The target was the mRNA interferase MazF from the endosymbiont DhMRE of Dentiscutata heterogama, and the starting design was a 72-residue minibinder with three helices. All structures and effects on binding were computed, not measured.

Target sequence: MASGEVKKGEVYLYWIGRKEARGSEIKKIRPGVVVFTDNLNKWNYRFIVAPITKRTKTFLDFEVPVIVNNKEGLAILDQIKTVDKSRLIKKLGKLTEKEMLMIREKIDLVFD

Starting design: SVEELAREMGRLFLEQARESGSESDAKLVMFLYILDIAREMREAGDPSAEEFKRLAIEEVREGVRAYRAANQ

The binder's second helix supplied most of the interface, laying Leu28, Phe31, Leu32 and Leu35 along a largely hydrophobic target surface that included Phe36, Ile48, Ile80 and Ile107. From the third helix, Ile57, Val60 and Arg61 gathered around target Phe111. Salt bridges joined binder Asp25 to target Arg104, and binder Lys27 and Arg68 to target Asp112. All mutations below were in the binder.

## Variant 1

For binding to the target, Leu35→Lys was predicted to be very harmful. The leucine, in the second helix, had rested against target Asp78 and Ile80. Lysine kept only the Asp78 contact and formed no salt bridge with it, suggesting that nonpolar cover for Ile80 mattered more than a complementary charge.

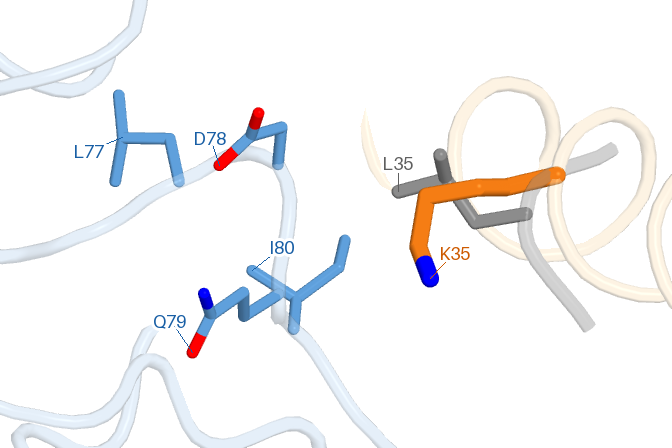
Leu35→Lys beside target Asp78 and Ile80, with the old side chain in gray, the new one in orange and target residues in blue. The close-ups each come from a single predicted structure, whose polar contacts are dashed; the discussion ignores those that don't recur across predictions.

## Variant 2

Predicted binding after Phe31→Trp improved, and this variant became the best design so far. Like phenylalanine, tryptophan lay against target Phe62, Asp78, Ile80, Ile107, Val110 and Phe111, but it also hydrogen-bonded to the backbone of Leu77. The indole ring probably suited this site by pairing a broad nonpolar face with an NH donor.

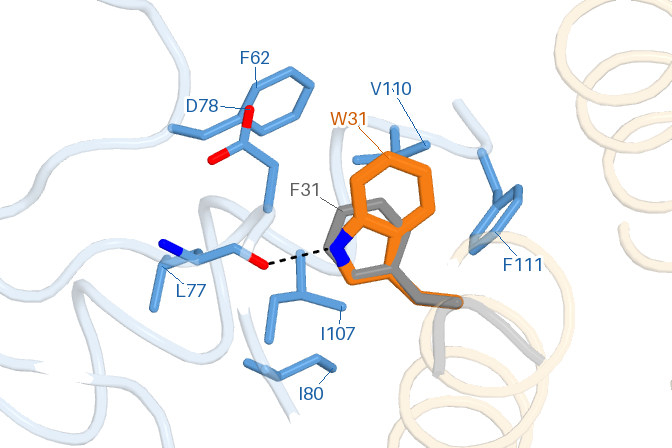
Phe31→Trp among target Phe62, Leu77, Ile80 and Phe111.

## Variant 3

When Leu35→Ile, Lys53→Leu and Arg68→Lys were made, modelled binding went down sharply. The binder shifted on the target: Ile35 lost the leucine's contacts with target Asp78 and Ile80, and Lys68 lacked the arginine's salt bridge to target Asp112. Position 53 made no lasting contact in either form. Even chemically conservative exchanges could therefore accompany a changed pose.

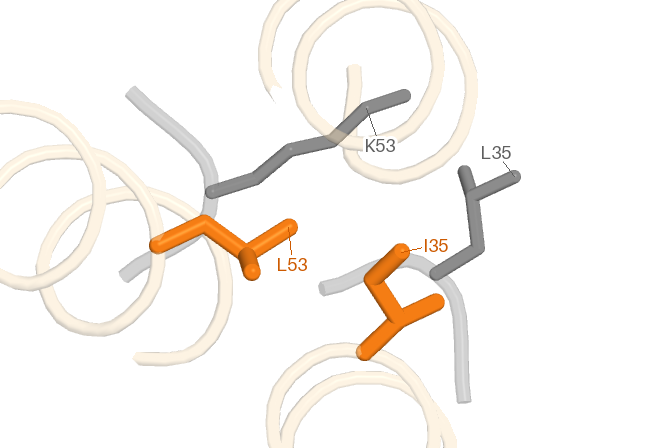
Leu35→Ile and Lys53→Leu, with the old binder laid onto the new pose and no target residue near enough to draw.

## Variant 4

The affinity predicted for Leu28→Val, Ile57→Lys and Arg61→Tyr marked a steep decline from the best design so far. No reliable binding arrangement emerged. Leu28 had reached target Val35, Phe36, Ile48, Arg104 and Ile107, while Ile57 and Arg61 had met Val110 and Phe111. Placing a charge against that hydrophobic pair may have contributed.

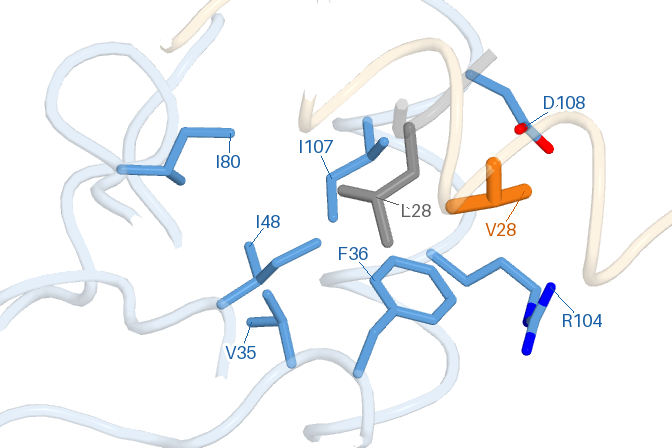
Leu28→Val near target Val35, Phe36, Ile48 and Ile107.

## Variant 5

Trp31→Leu, Arg61→Glu and Val64→Leu left the binder with much weaker expected binding, and it could not be placed with confidence. Leucine offered neither the indole's area nor its donor, and glutamate could not replace the arginine's hydrogen bond to the backbone of target Val110. Val64 had only grazed target Phe111.

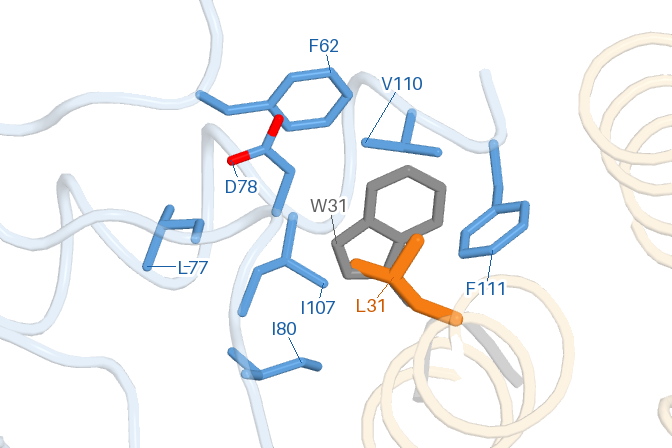
Trp31→Leu near target Phe62, Leu77, Ile80 and Phe111.

## Variant 6

For binding, Leu28→Val, Trp31→Lys and Leu32→Val were computed to be highly detrimental. The complex again had no dependable geometry. Shortening both leucines while putting a charge between them probably stripped the second helix of too much nonpolar surface facing target Ile48, Ile80 and Ile107.

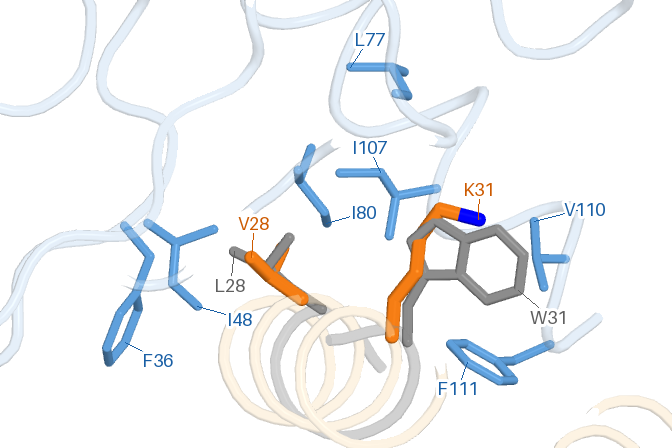
Trp31→Lys and Leu28→Val near target Ile48, Ile80, Ile107 and Phe111.

## Variant 7

Predicted binding after Trp31→Phe, Leu55→Arg and Gly63→Ala was reduced. Phenylalanine touched the same target residues but gave up the hydrogen bond to Leu77. The other mutations, both in the third helix, made no steady target contact. The result mirrored variant 2, although their share could not be separated.

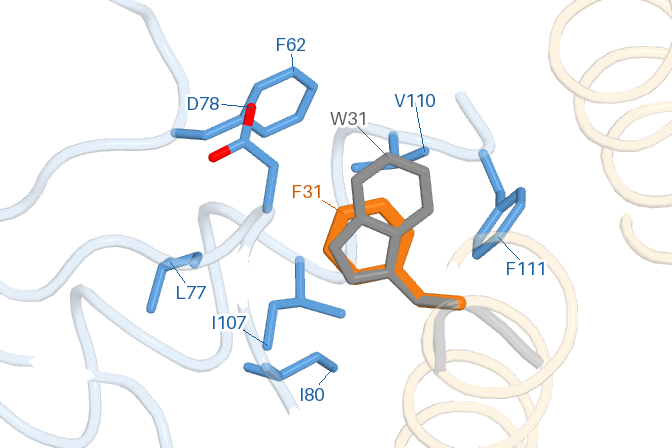
Trp31→Phe beside target Phe62, Leu77 and Phe111.

## Variant 8

With Leu28→Tyr, Leu32→Phe and Arg61→Phe, modelled binding fell substantially. Tyr28 hydrogen-bonded to the backbone of target Val35, and Phe32 spread onto target Val35, Phe36 and Ile107. However, Phe61 lacked the hydrogen bond to target Val110, and binder Trp31 lost touch with target Ile80. The added rings may have disturbed the existing fit.

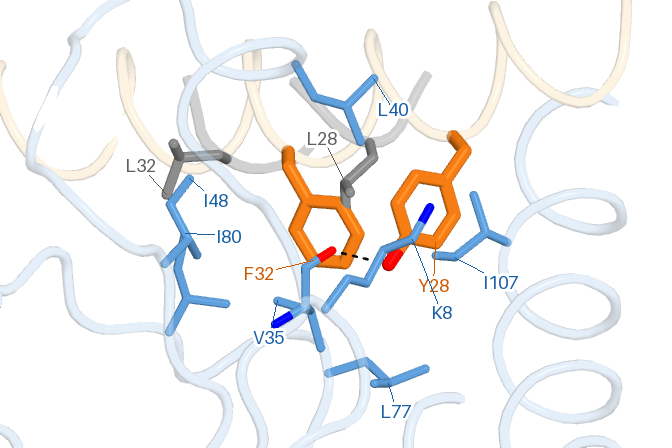
Leu28→Tyr and Leu32→Phe near target Lys8, Val35, Ile48 and Ile80.

## Variant 9

The computed affinity for Leu28→Phe was below that of the best design so far. The ring reached target Ile103 but no longer met Ile48, and binder Ser24 lost a backbone hydrogen bond to target Arg104. Made alone, this mutation suggested that an aromatic ring fitted position 28 less well than leucine.

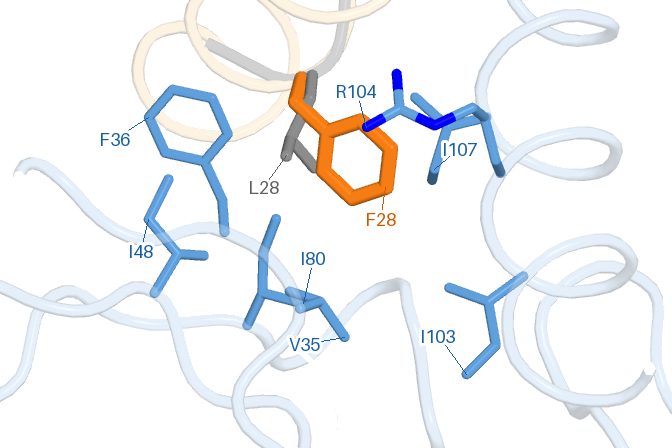
Leu28→Phe among target Phe36, Ile48, Ile103 and Arg104.

## Variant 10

Glu19→Arg, Leu28→Ile and Leu32→Asn were expected to leave the binder holding the target more tightly, and all were carried forward. Asn32 kept the leucine's contacts with target Ile48 and Ile80 and added a hydrogen bond to Thr82. Ile28 retained only target Ile107, and Arg19, in the first helix, had no steady partner.

Binder Asp25 gained a salt bridge to target Lys8, Lys27 switched from target Asp112 to Asp108, and Arg68 released Asp112. The new polar pairings may have outweighed the lost contacts, but no single mutation could be credited.

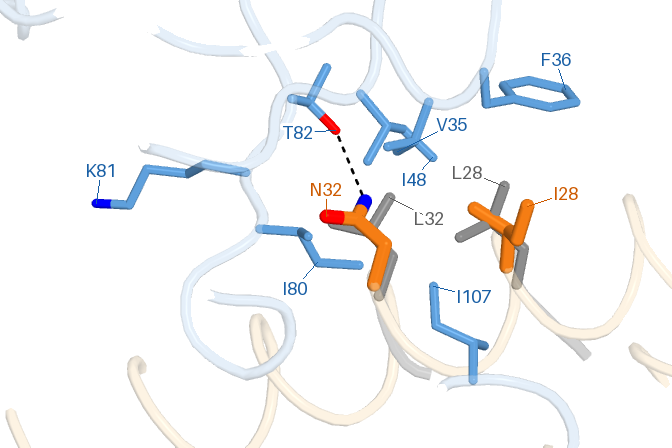
Leu28→Ile and Leu32→Asn near target Ile48, Ile80, Thr82 and Ile107.

## Variant 11

For binding, Trp31→Tyr, Arg39→Trp and Arg61→Trp were predicted to be severely damaging. Tyr31 lost target Phe62 and the Leu77 hydrogen bond, and Trp39 touched target Arg18 instead of Lys81. Trp61 stayed on target Phe111 without the arginine's hydrogen bonds to the Val110 and Asp112 backbone. Binder Leu35 also left target Ile80. Aromatic bulk apparently did not make up for these losses.

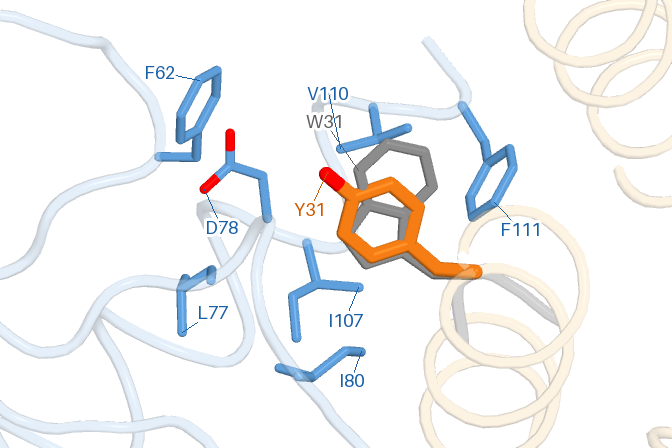
Trp31→Tyr near target Phe62, Leu77 and Phe111.

## Variant 12

Modelled binding after Ser1→Gly, Glu50→Asp and Arg61→Lys was essentially unchanged, and the mutations were not kept. Positions 1 and 50 did not engage the target. Lys61 lay against target Phe111 and Asp112 without the backbone hydrogen bonds, suggesting that these were dispensable when a long, positively charged side chain remained.

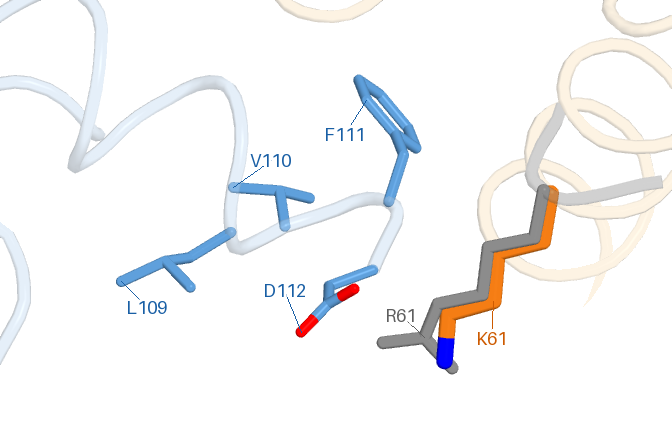
Arg61→Lys beside target Val110, Phe111 and Asp112.

## Variant 13

When Met9→Gln, Tyr33→Ser and Ala38→Val were made, predicted binding went up, giving a new best design so far. None of these positions, in the first and second helices, steadily touched the target before or after, so their contacts did not explain the gain. An effect on the packing of the binder's own helices was possible.

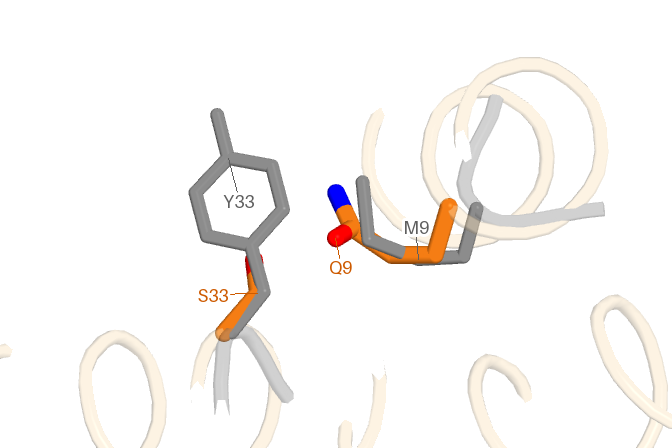
Met9→Gln and Tyr33→Ser, with no target residue near enough to draw.

## Variant 14

The affinity computed for Arg19→Gln, Trp31→Phe and Asn32→Gln declined from the best design so far. In that design Arg19 had come to form a salt bridge with target Asp38, which glutamine lost. Gln32 kept the hydrogen bond to target Thr82, but Phe31 lacked the one to Leu77, and binder Leu35 slipped off target Ile80. The result again fitted a preference for tryptophan.

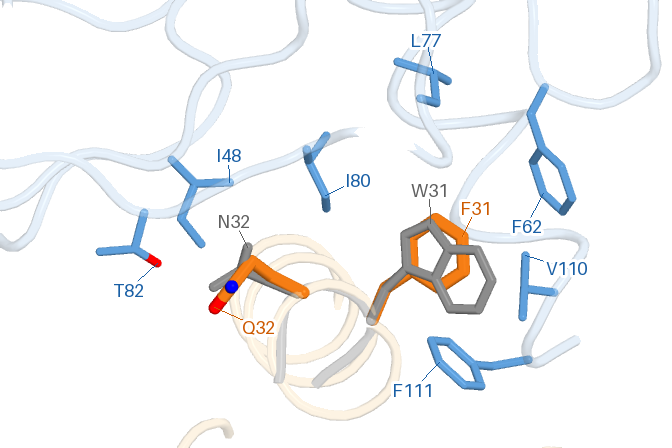
Trp31→Phe and Asn32→Gln near target Leu77, Ile80 and Thr82.

## Variant 15

Ser24→Lys, Ile28→Thr and Asn32→Val left the binder with a weaker predicted hold on the target. Lys24 gained a salt bridge to target Asp108, but Thr28 traded target Ile107 for Ile48, Val32 could not hydrogen-bond to Thr82, and binder Leu35 lost target Ile80. The added ion pair seemed insufficient compensation.

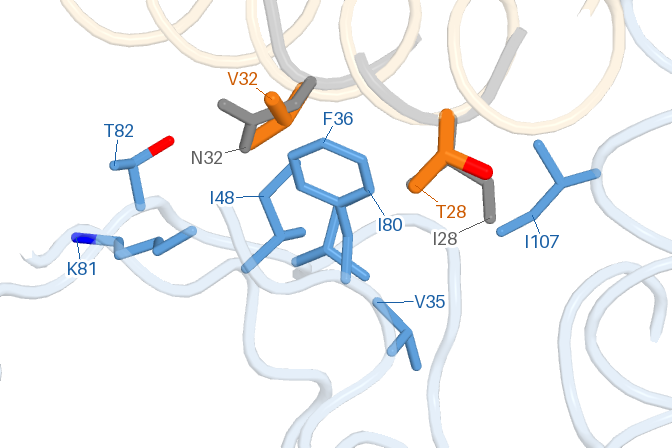
Asn32→Val and Ile28→Thr near target Ile48, Thr82 and Ile107.

## Variant 16

For binding, Trp31→Arg, Arg39→Met and Arg61→Ile were modelled as strongly unfavorable. Arg31 preserved the hydrogen bond to target Leu77 but lost Phe62, Asp78 and Val110, suggesting that a donor could not stand in for the ring. Met39 gave up the arginine's hydrogen bond to the target Ile80 backbone, Ile61 kept only target Phe111, and binder Leu35 again left Ile80.

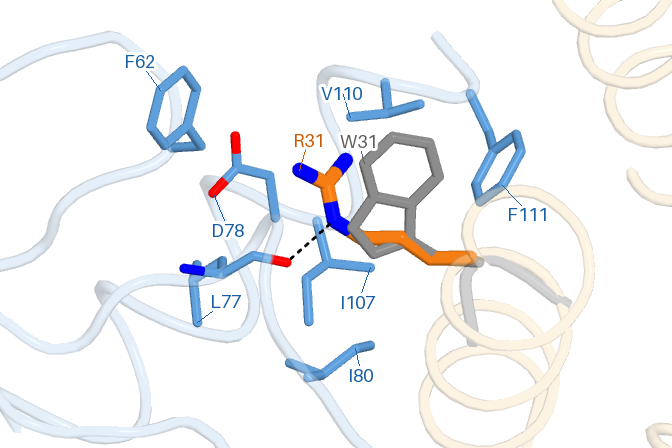
Trp31→Arg among target Phe62, Leu77, Val110 and Phe111.

## Variant 17

Predicted binding after Arg19→Leu was about the same, and arginine was retained. Leucine lost both the salt bridge to target Asp38 and the contact with Leu40. These peripheral interactions therefore appeared to add little, which made position 19 an unlikely cause of the decline in variant 14.

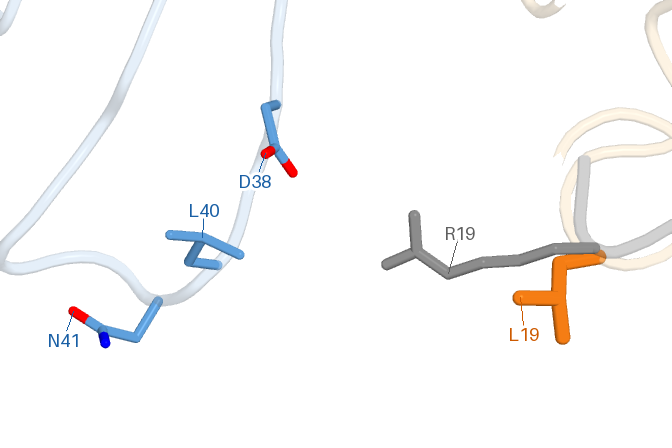
Arg19→Leu near target Asp38, Leu40 and Asn41.

## Variant 18

With Lys27→Tyr, Leu35→Tyr and Arg39→Asp, computed binding dropped steeply. Asp39 turned a like-charge approach to target Lys81 into a salt bridge but lost the hydrogen bond to the Ile80 backbone. Tyr27 forfeited the salt bridge to target Asp108, although binder Ser24 gained a hydrogen bond there. Tyr35, like lysine earlier, missed target Ile80, a plausible contributor to the drop.

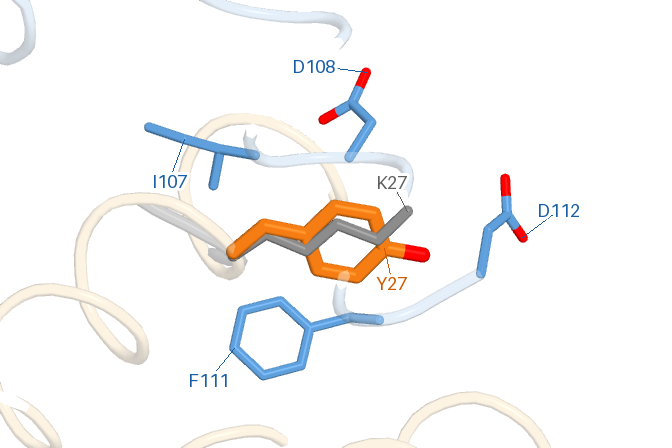
Lys27→Tyr beside target Asp108, Phe111 and Asp112.

## Final design and target preferences

Variant 13 was the best design overall, with a confidently modelled interface and predicted binding far above that of the start. It carried Met9→Gln, Glu19→Arg, Leu28→Ile, Phe31→Trp, Leu32→Asn, Tyr33→Ser and Ala38→Val.

Final design: SVEELAREQGRLFLEQARRSGSESDAKIVMWNSILDIVREMREAGDPSAEEFKRLAIEEVREGVRAYRAANQ

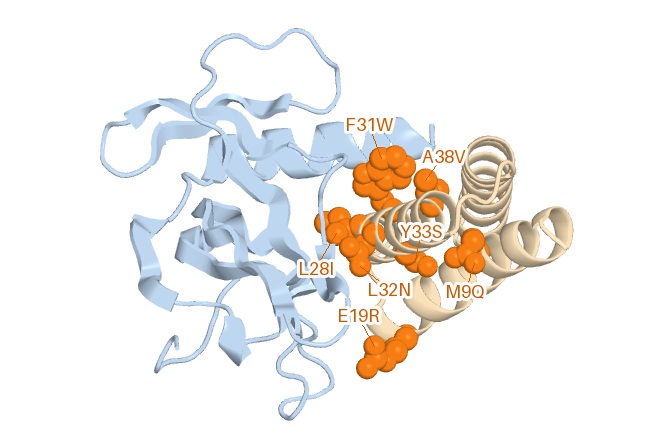
The final complex, with the target in pale blue, the binder in pale orange and side chains that differ from the start as orange spheres.

The predictions favored a second helix anchored by tryptophan at position 31, covering the target's hydrophobic patch while donating a hydrogen bond to the Leu77 backbone. Around it, they favored leucine at 35 against target Ile80, leucine or isoleucine at 28 against target Ile107, and, alongside Ile28, asparagine at 32 to reach target Thr82. On the third helix, Ile57 and Val60 supplied nonpolar cover for target Phe111, with arginine or lysine suited to position 61. Binder Asp25, Lys27 and Arg39 provided polar links to target Lys8, Asp108 and the Ile80 backbone, though none was tested alone, whereas position 19 appeared permissive.

The predictions disfavored aromatic rings at 28, other replacements for Trp31, and changes that parted Leu35 from target Ile80. Combinations that put a neutral or acidic residue at 61, or gained a salt bridge while giving up central packing, were also expected to weaken binding.